# Recognition of a DUF2007 domain by a nanobody

A surface that mixes hydrocarbon with charge poses a double problem: a binder must cover the nonpolar groups without stranding the charged ones away from water. Such a site occurs on the DUF2007 domain-containing protein of Candidatus Anoxychlamydiales bacterium, where strands rich in valine and isoleucine lie among glutamates. Every structure and binding outcome described here was computed rather than measured.

Target sequence: MSEIVCIKIFIDKLKAEICKDYLSKEGIVSYLNSDDCGGLEPQMAIHGVKLMVNEEDSKRALALISDLETN

Starting nanobody: QVQLQESGGGLVQAGGSLRLSCAASGRTSSLFAVGWFRQAPGKEREFVATVFLSVDMTVYADFVKGRFTLSRDNAKNMVYLQMNSLKPEDTAVYYCGAKDEGIYSTRRSYYDYWGQGTQVTVSS

Predicted structure:
């Protein structure tokens, strides 16, 4: 099983949902975590909505969300 | 490639203070995070503090909050760890670690560049 990693932190939950939906359409399963980070990184469970993916997808997911942000 | 060099370790009495420095060189503009880890004999290297550079967010391990402060000088490519109120259990080799991948993590396995380490010894 691959690890689950955080690839982006959002202030705006709506923007996080848009990114999650985009990744889903590209065949990447992702998860949103807003306050407790699902136990992945307890030291980071402070602020923002965290976009999480399986590590095996992390490189592709990072490239895809970078494209989305720059249009 | 990125090279990291730690300095500032030494022997200090309990309750004392020490400031560690990490000098980064090479392709430092690509770095995503720079942080500090420590390793005591017979133990795994453990997270102490890190900064995620693009968002200027610093994260500390629970055991060091209030005693250690991470700071940086971007012009000099330096990251510092100010350690106050030192205890014998803080005795370890302290490592500067860095990564250029855009993953937010405090786990040592996501850090790719490491210095040689600097010994901190806190006597009782």
């Amino acid at each position: 099983m691959s690890e689950i990693v955080c690839i982006k932190i959002f202030i705006d939950k709506l923007k996080a949902e848009i990114c999650k939906d985009y990744l889903s359409k590209e065949g990447i399963v992702s998860y949103l975590n807003s306050d407790d980070c699902g136990g992945l990184e307890p030291q980071m469970a402070i602020h923002g909505v965290k976009l999480m993916v399986n590590e095996e997808d992390s490189k592709r997911a990072l490239a895809l969300i970078s494209d989305l942000e720059t249009n | 490639q990125v090279q990291l060099q730690e300095s500032g370790g030494g022997l200090v009495q309990a309750g004392g203070s020490l400031r560690l420095s990490c000098a980064a060189s090479g392709r430092t503009s690509s770095l995503f995070a720079v942080g500090w880890f420590r390793q005591a004999p017979g133990k795994e290297r453990e997270f102490v503090a890190t900064v995620f550079l693009s968002v200027d967010m610093t994260v500390y391990a629970d055991f060091v909050k209030g005693r250690f402060t991470l700071s940086r000088d971007n012009a000099k490519n330096m990251v510092y760890l100010q350690m106050n109120s030192l205890k014998p259990e803080d005795t370890a080799v302290y490592y500067c670690g860095a990564k250029d991948e855009g993953i937010y993590s405090t786990r040592r396995s996501y850090y790719d560049y490491w210095g040689q380490g600097t010994q901190v010894t806190v006597s009782s």

Residues are numbered sequentially along each chain, not by an antibody convention. In the starting model, the binder's CDR3 lay against the target strand from Val5 to Ile9 and reached target Glu3, Glu41 and Glu55. CDR2 and framework Phe47 covered target Ile9, Gln43 and Met44. Each step applied mutations to the parent, the best design up to that point.

## 1. V59Y/G102A

This pair brought a predicted loss. In the parent, binder Val59 packed against target Gln43 and Met44, while binder Gly102 grazed target Cys6, Ile7 and Leu62. Both replacements added bulk and may have caused crowding, but the variant could not be placed reliably on the target.

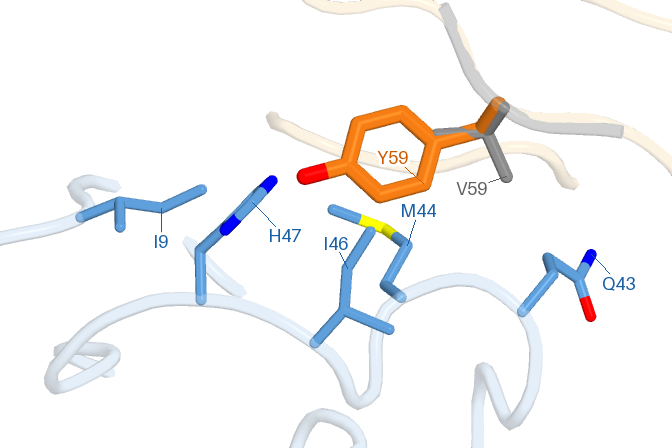
V59Y near target Gln43 and Met44, with the old side chain gray, the new one orange and target residues blue. The close-ups each come from a single predicted structure, whose polar contacts are dashed; the discussion ignores those that don't recur across predictions.

## 2. I103V/R107S/Y110F

Binding was predicted to suffer, and the parent stood. Binder Ile103 had rested on target Val5, Arg107 had formed salt bridges with target Glu3 and Glu41, and Tyr110 had hydrogen-bonded to target Glu3 and Glu55. Removing a charge and a hydroxyl together plausibly left these carboxylates short of partners, although no dependable pose emerged.

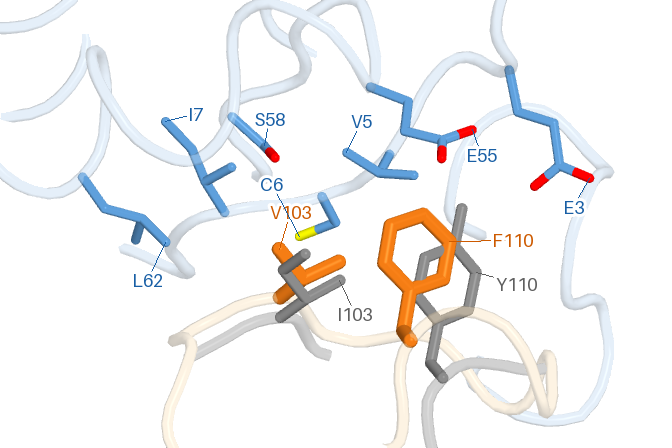
Y110F and I103V beside target Glu3, Val5 and Glu55.

## 3. I103V/Y104L

These mutations were predicted to impair binding. Binder Tyr104 had made a backbone hydrogen bond with target Cys6 and packed along Cys6 to Ile9 and against Met44. Both side chains became smaller, but the variant's placement was too uncertain to show whether either left a gap.

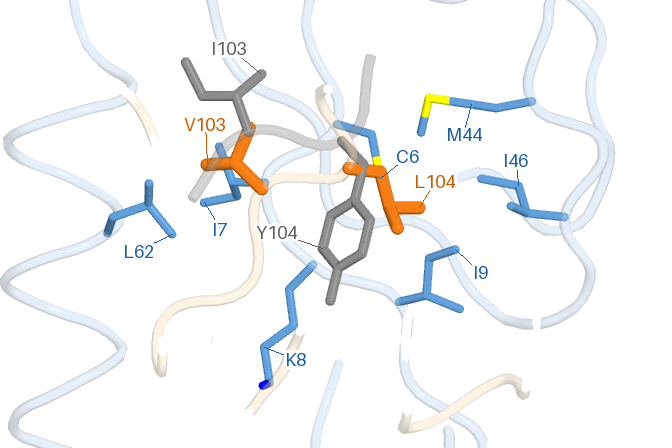
Y104L and I103V along target Cys6 to Ile9.

## 4. S105T/R107Y

A predicted loss followed, with no credible binding mode. Binder Ser105 and Arg107 had both engaged target Glu41. Threonine retains a hydroxyl but adds a branch, and tyrosine cannot form a salt bridge, so either might have disturbed that arrangement.

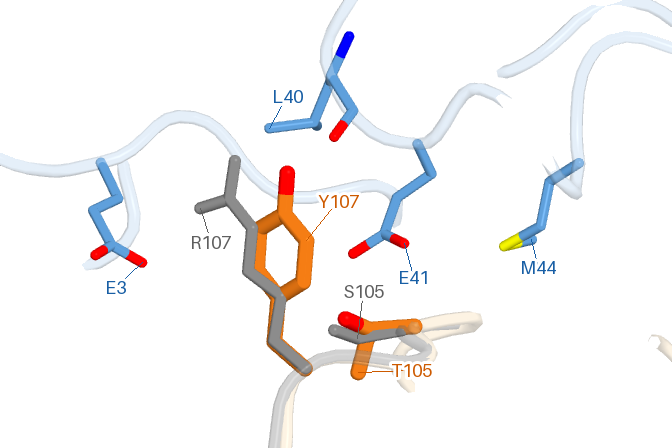
R107Y and S105T near target Glu3 and Glu41, laid onto the parent's pose.

## 5. M57I/V59L/S105K

The triple mutation was predicted to weaken binding. Binder Met57 had covered target Ile9, and Val59 the target's Gln43 and Met44. Their replacements stayed hydrophobic but changed shape, while lysine displaced the short hydrogen-bond donor to target Glu41. Without a reliable pose, these effects could not be separated.

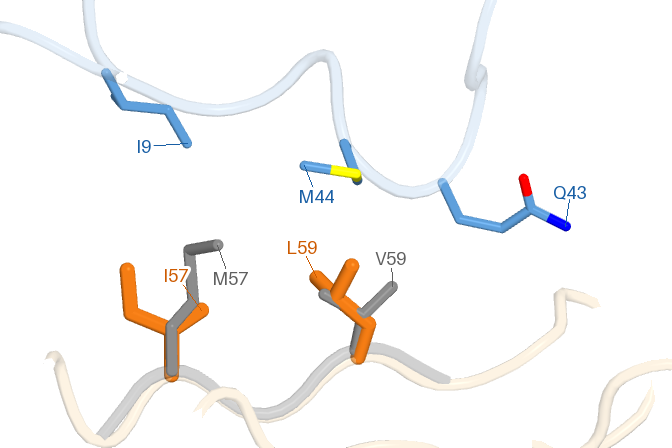
V59L and M57I near target Ile9, Gln43 and Met44, laid onto the parent's pose.

## 6. Y104Q/S105R/R107T

The result was a predicted loss and an unresolved complex. Glutamine put a polar amide where binder Tyr104 had covered target Ile7 and Ile9. The arginine's charge effectively moved from position 107 to 105, suggesting that a cation merely near target Glu41 was not enough to rescue this combination.

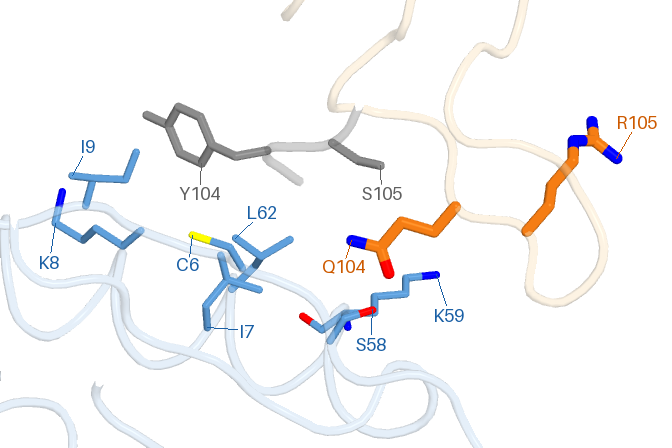
Y104Q and S105R near target Cys6 to Ile9 and Leu62, laid onto the parent's pose.

## 7. G102L/Y104S/Y110D

Predicted binding declined, and no trustworthy pose was found. Serine removed most of binder Tyr104's packing surface, leucine added bulk beside the target strand, and aspartate brought negative charge to a position facing target Glu3 and Glu55. Any of these could have contributed.

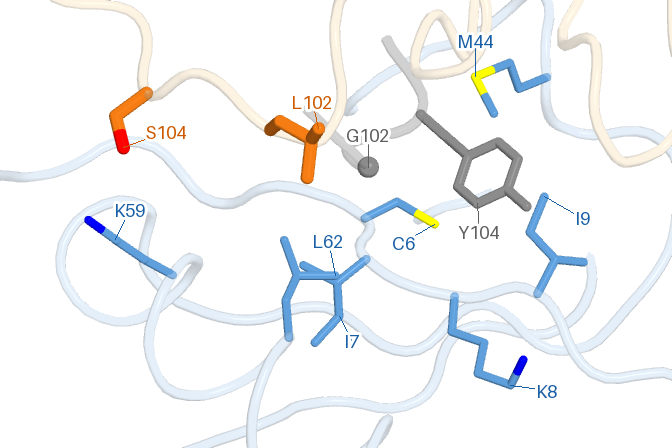
Y104S and G102L near target Ile7, Ile9 and Leu62, laid onto the parent's pose.

## 8. V59T/G102R/R107M

This set gave a predicted loss, leaving the starting design as parent. Methionine resembles the stalk of binder Arg107 but lacks the charge that paired with target Glu3 and Glu41. The other mutations put polar groups near target Met44 and Ile7. The variant's uncertain orientation prevented a firmer explanation.

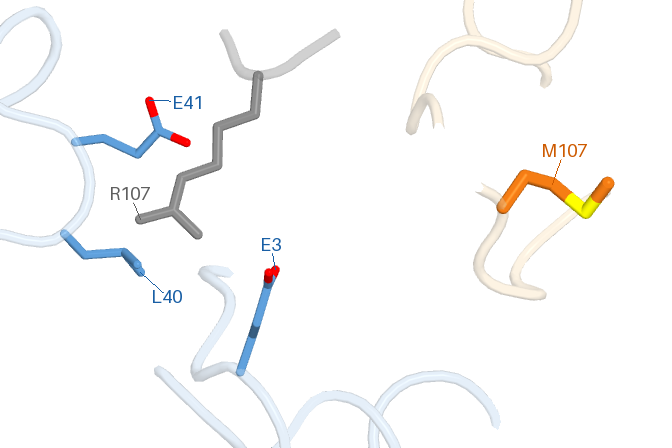
R107M near target Glu3, Leu40 and Glu41, laid onto the parent's pose.

## 9. F32H/S109R

The pair produced a predicted gain and was carried forward. Binder Ser109 had made no steady contact, whereas Arg109 formed salt bridges with target Glu3 and Glu55. Position 32 had no lasting contact before or after, making the arginine the likelier, though unproven, cause.

Elsewhere, binder Ile103 gained packing on target Ser58, Tyr104 left target Met44, and Arg107 lost its salt bridge to target Glu41, which reappeared in later models.

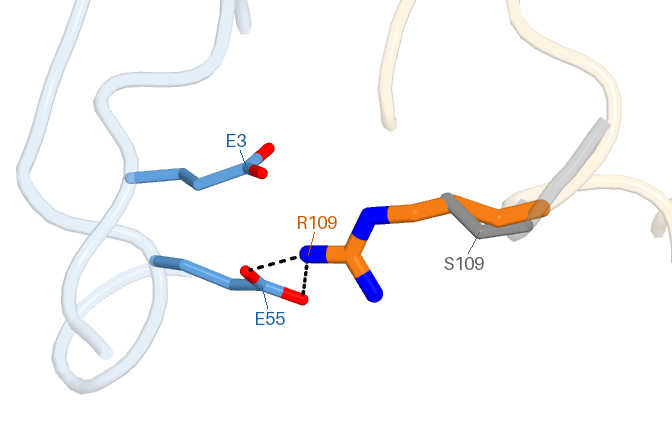
S109R with target Glu3 and Glu55.

## 10. G102R/S105G

A large predicted loss resulted, and the complex became poorly defined. Glycine removed the binder hydroxyl that had bonded to target Glu41, while arginine demanded room near target Ile7 and Leu62. Extra positive charge evidently did not help everywhere.

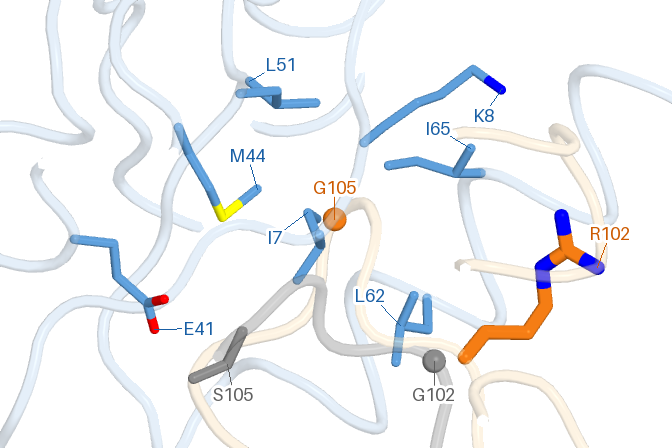
S105G and G102R near target Glu41, Ile7 and Leu62, laid onto the parent's pose.

## 11. Y110F/D112N

These mutations were predicted to improve binding, and both were kept. Binder Phe110 preserved the packing on target Val5 and Glu55 but gave up tyrosine's hydrogen bond to Glu55. Unlike in step 2, binder Arg107 and Arg109 were both present, perhaps making the hydroxyl dispensable. Asn112 made no steady contact, but removing a negative charge may have eased repulsion from the acidic site.

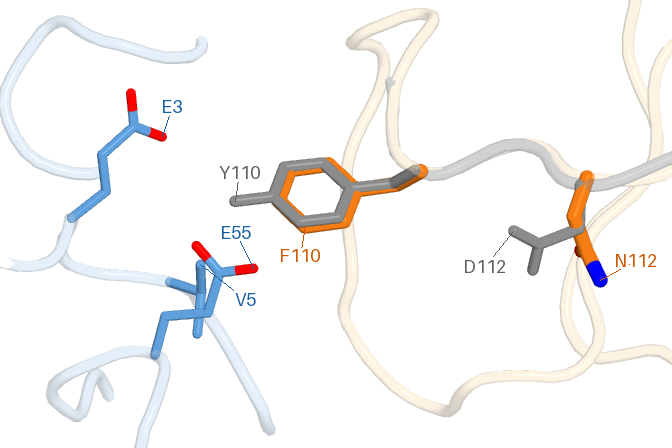
Y110F and D112N, with target Glu3, Val5 and Glu55.

## 12. T58I/Y104L

This combination was predicted to impair binding severely. Binder Thr58 had only brushed target His47, whereas Tyr104 lay along target Cys6 to Ile9. The variant found no convincing pose, so the fault could have lain with either mutation or their combination.

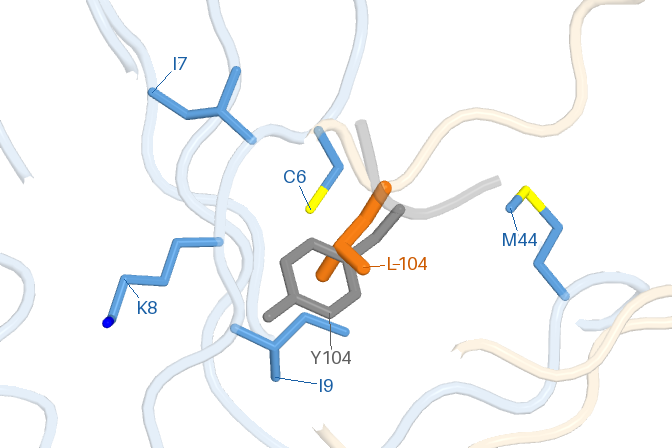
Y104L beside target Cys6 to Ile9 and Met44.

## 13. K99N/D100T/Y104L

A predicted gain made this variant the parent. Binder Leu104 kept tyrosine's backbone hydrogen bond to target Cys6 and its packing from Cys6 to Ile9. Binder Phe52 gained contact with target Ile9 and Ile46, and Val55 with Ile9, while Val59 left target Met44.

Positions 99 and 100 made no steady contact and may have acted through loop shape. Leucine could thus serve at 104, and the losses in steps 3 and 12 probably depended on the surrounding sequence.

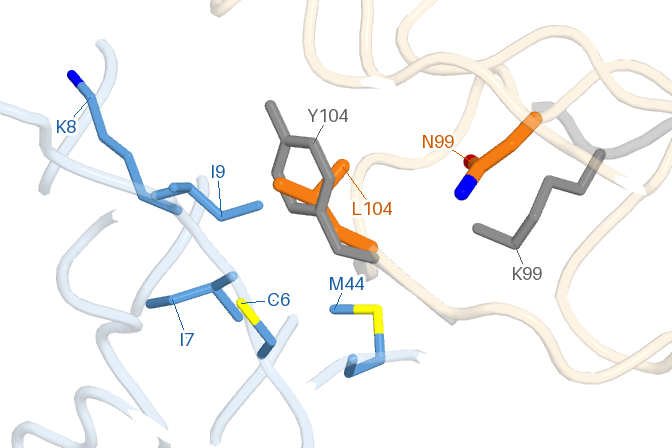
Y104L and K99N, with target Cys6 to Ile9 and Met44.

## 14. F52L/G102S/R107E

Predicted binding fell sharply, with no reliable pose. Binder Arg107 had paired with target Glu3 and Glu41, which glutamate would be expected to repel. The mutations also removed binder Phe52's ring from target Ile9, Met44 and Ile46 and gave position 102 a side chain.

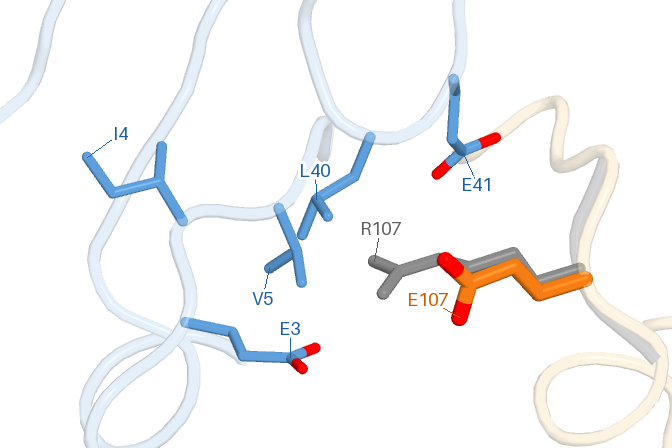
R107E near target Glu3 and Glu41, laid onto the parent's pose.

## 15. F52M/G102D

The predicted loss was large. Flexible methionine may have covered target Ile9, Met44 and Ile46 less well than the binder's phenylalanine, and aspartate brought charge near target Ile7 and Leu62. The modelled placement was too doubtful to distinguish these explanations.

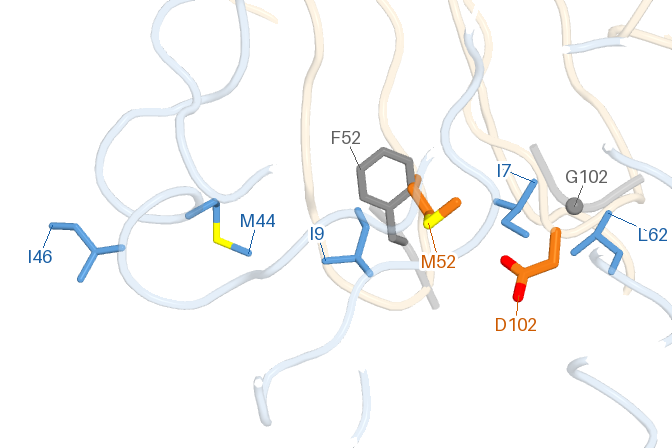
F52M and G102D near target Ile7, Ile9, Met44, Ile46 and Leu62.

## 16. F52I/G102Q/L104Q

These mutations led to a steep predicted loss. Binder Ile52 no longer reached target Ile46. Gln104 kept the backbone bond to target Cys6 but lost packing on Ile7 and Lys8. Binder Met57, Ile103 and Phe110 also withdrew from target Ile9, Ser58 and Glu55, respectively. New packing of binder Gln102 on target Leu62 apparently could not offset this general loosening.

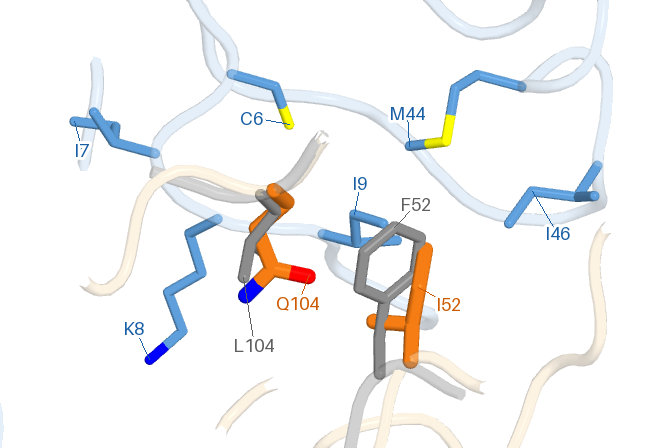
L104Q and F52I with target Cys6 to Ile9, Met44 and Ile46.

## 17. L104F/R107V

The pair was predicted to impair binding greatly. Binder Phe104 retained leucine's contacts, but Val107, though still touching target Glu41, could not bridge to it or Glu3. Binder Phe52 lost target Ile9 and Ile46, and Val55 lost Ile9. Added packing on target Met44 and Val5 and a hydrogen bond to Gln43 did not compensate. The missing charge was a plausible cause, although the mutations were not tried separately.

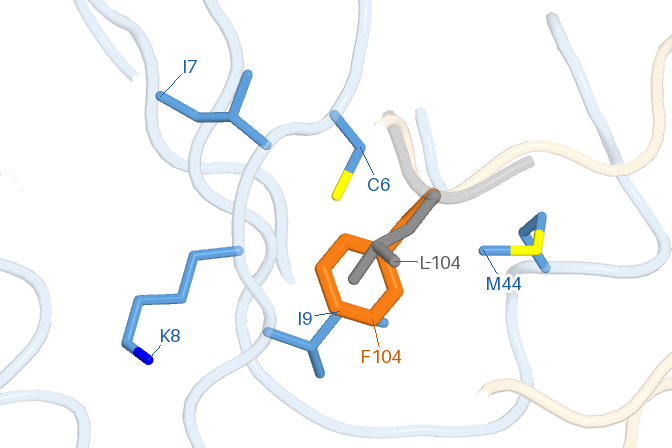
L104F against target Cys6 to Ile9 and Met44.

## What the target asks of a binder

The best design came from step 13 and carried F32H/K99N/D100T/Y104L/S109R/Y110F/D112N. It showed a large predicted gain over the start, with a confidently modelled interface.

Final nanobody: QVQLQESGGGLVQAGGSLRLSCAASGRTSSLHAVGWFRQAPGKEREFVATVFLSVDMTVYADFVKGRFTLSRDNAKNMVYLQMNSLKPEDTAVYYCGANTEGILSTRRRFYNYWGQGTQVTVSS

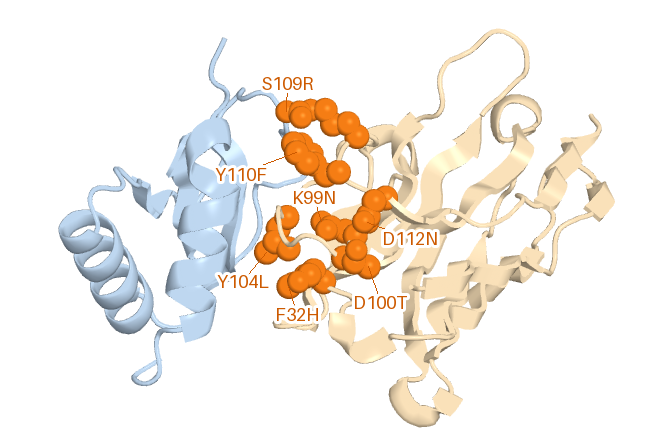
The final complex, with the target pale blue, the binder pale orange and side chains differing from the start as orange spheres.

The predictions favored nonpolar cover for the target strand. Binder position 104 paired its backbone with target Cys6 and packed along to Ile9, using leucine in the best design, while Ile103 covered target Val5 and Ser58. Binder Phe52, Val55, Met57 and Val59 shared the patch around target Ile9, Gln43, Met44 and Ile46, assisted by Phe47.

The target's acidic rim was best matched by cations and hydrogen-bond donors: binder Arg107 for Glu3 and Glu41, Arg109 for Glu3 and Glu55, and Ser105 and Thr106 for Glu41. Binder position 110 suited an aromatic ring against target Glu55, with no need for a hydroxyl in the later designs.

The predictions argued against replacing binder Phe52, Val59, Gly102, Ser105 or Arg107, placing a small or polar side chain at 104, or facing the glutamates with acids. Because mutations always came in groups, these cautions rested on recurring patterns rather than isolated effects.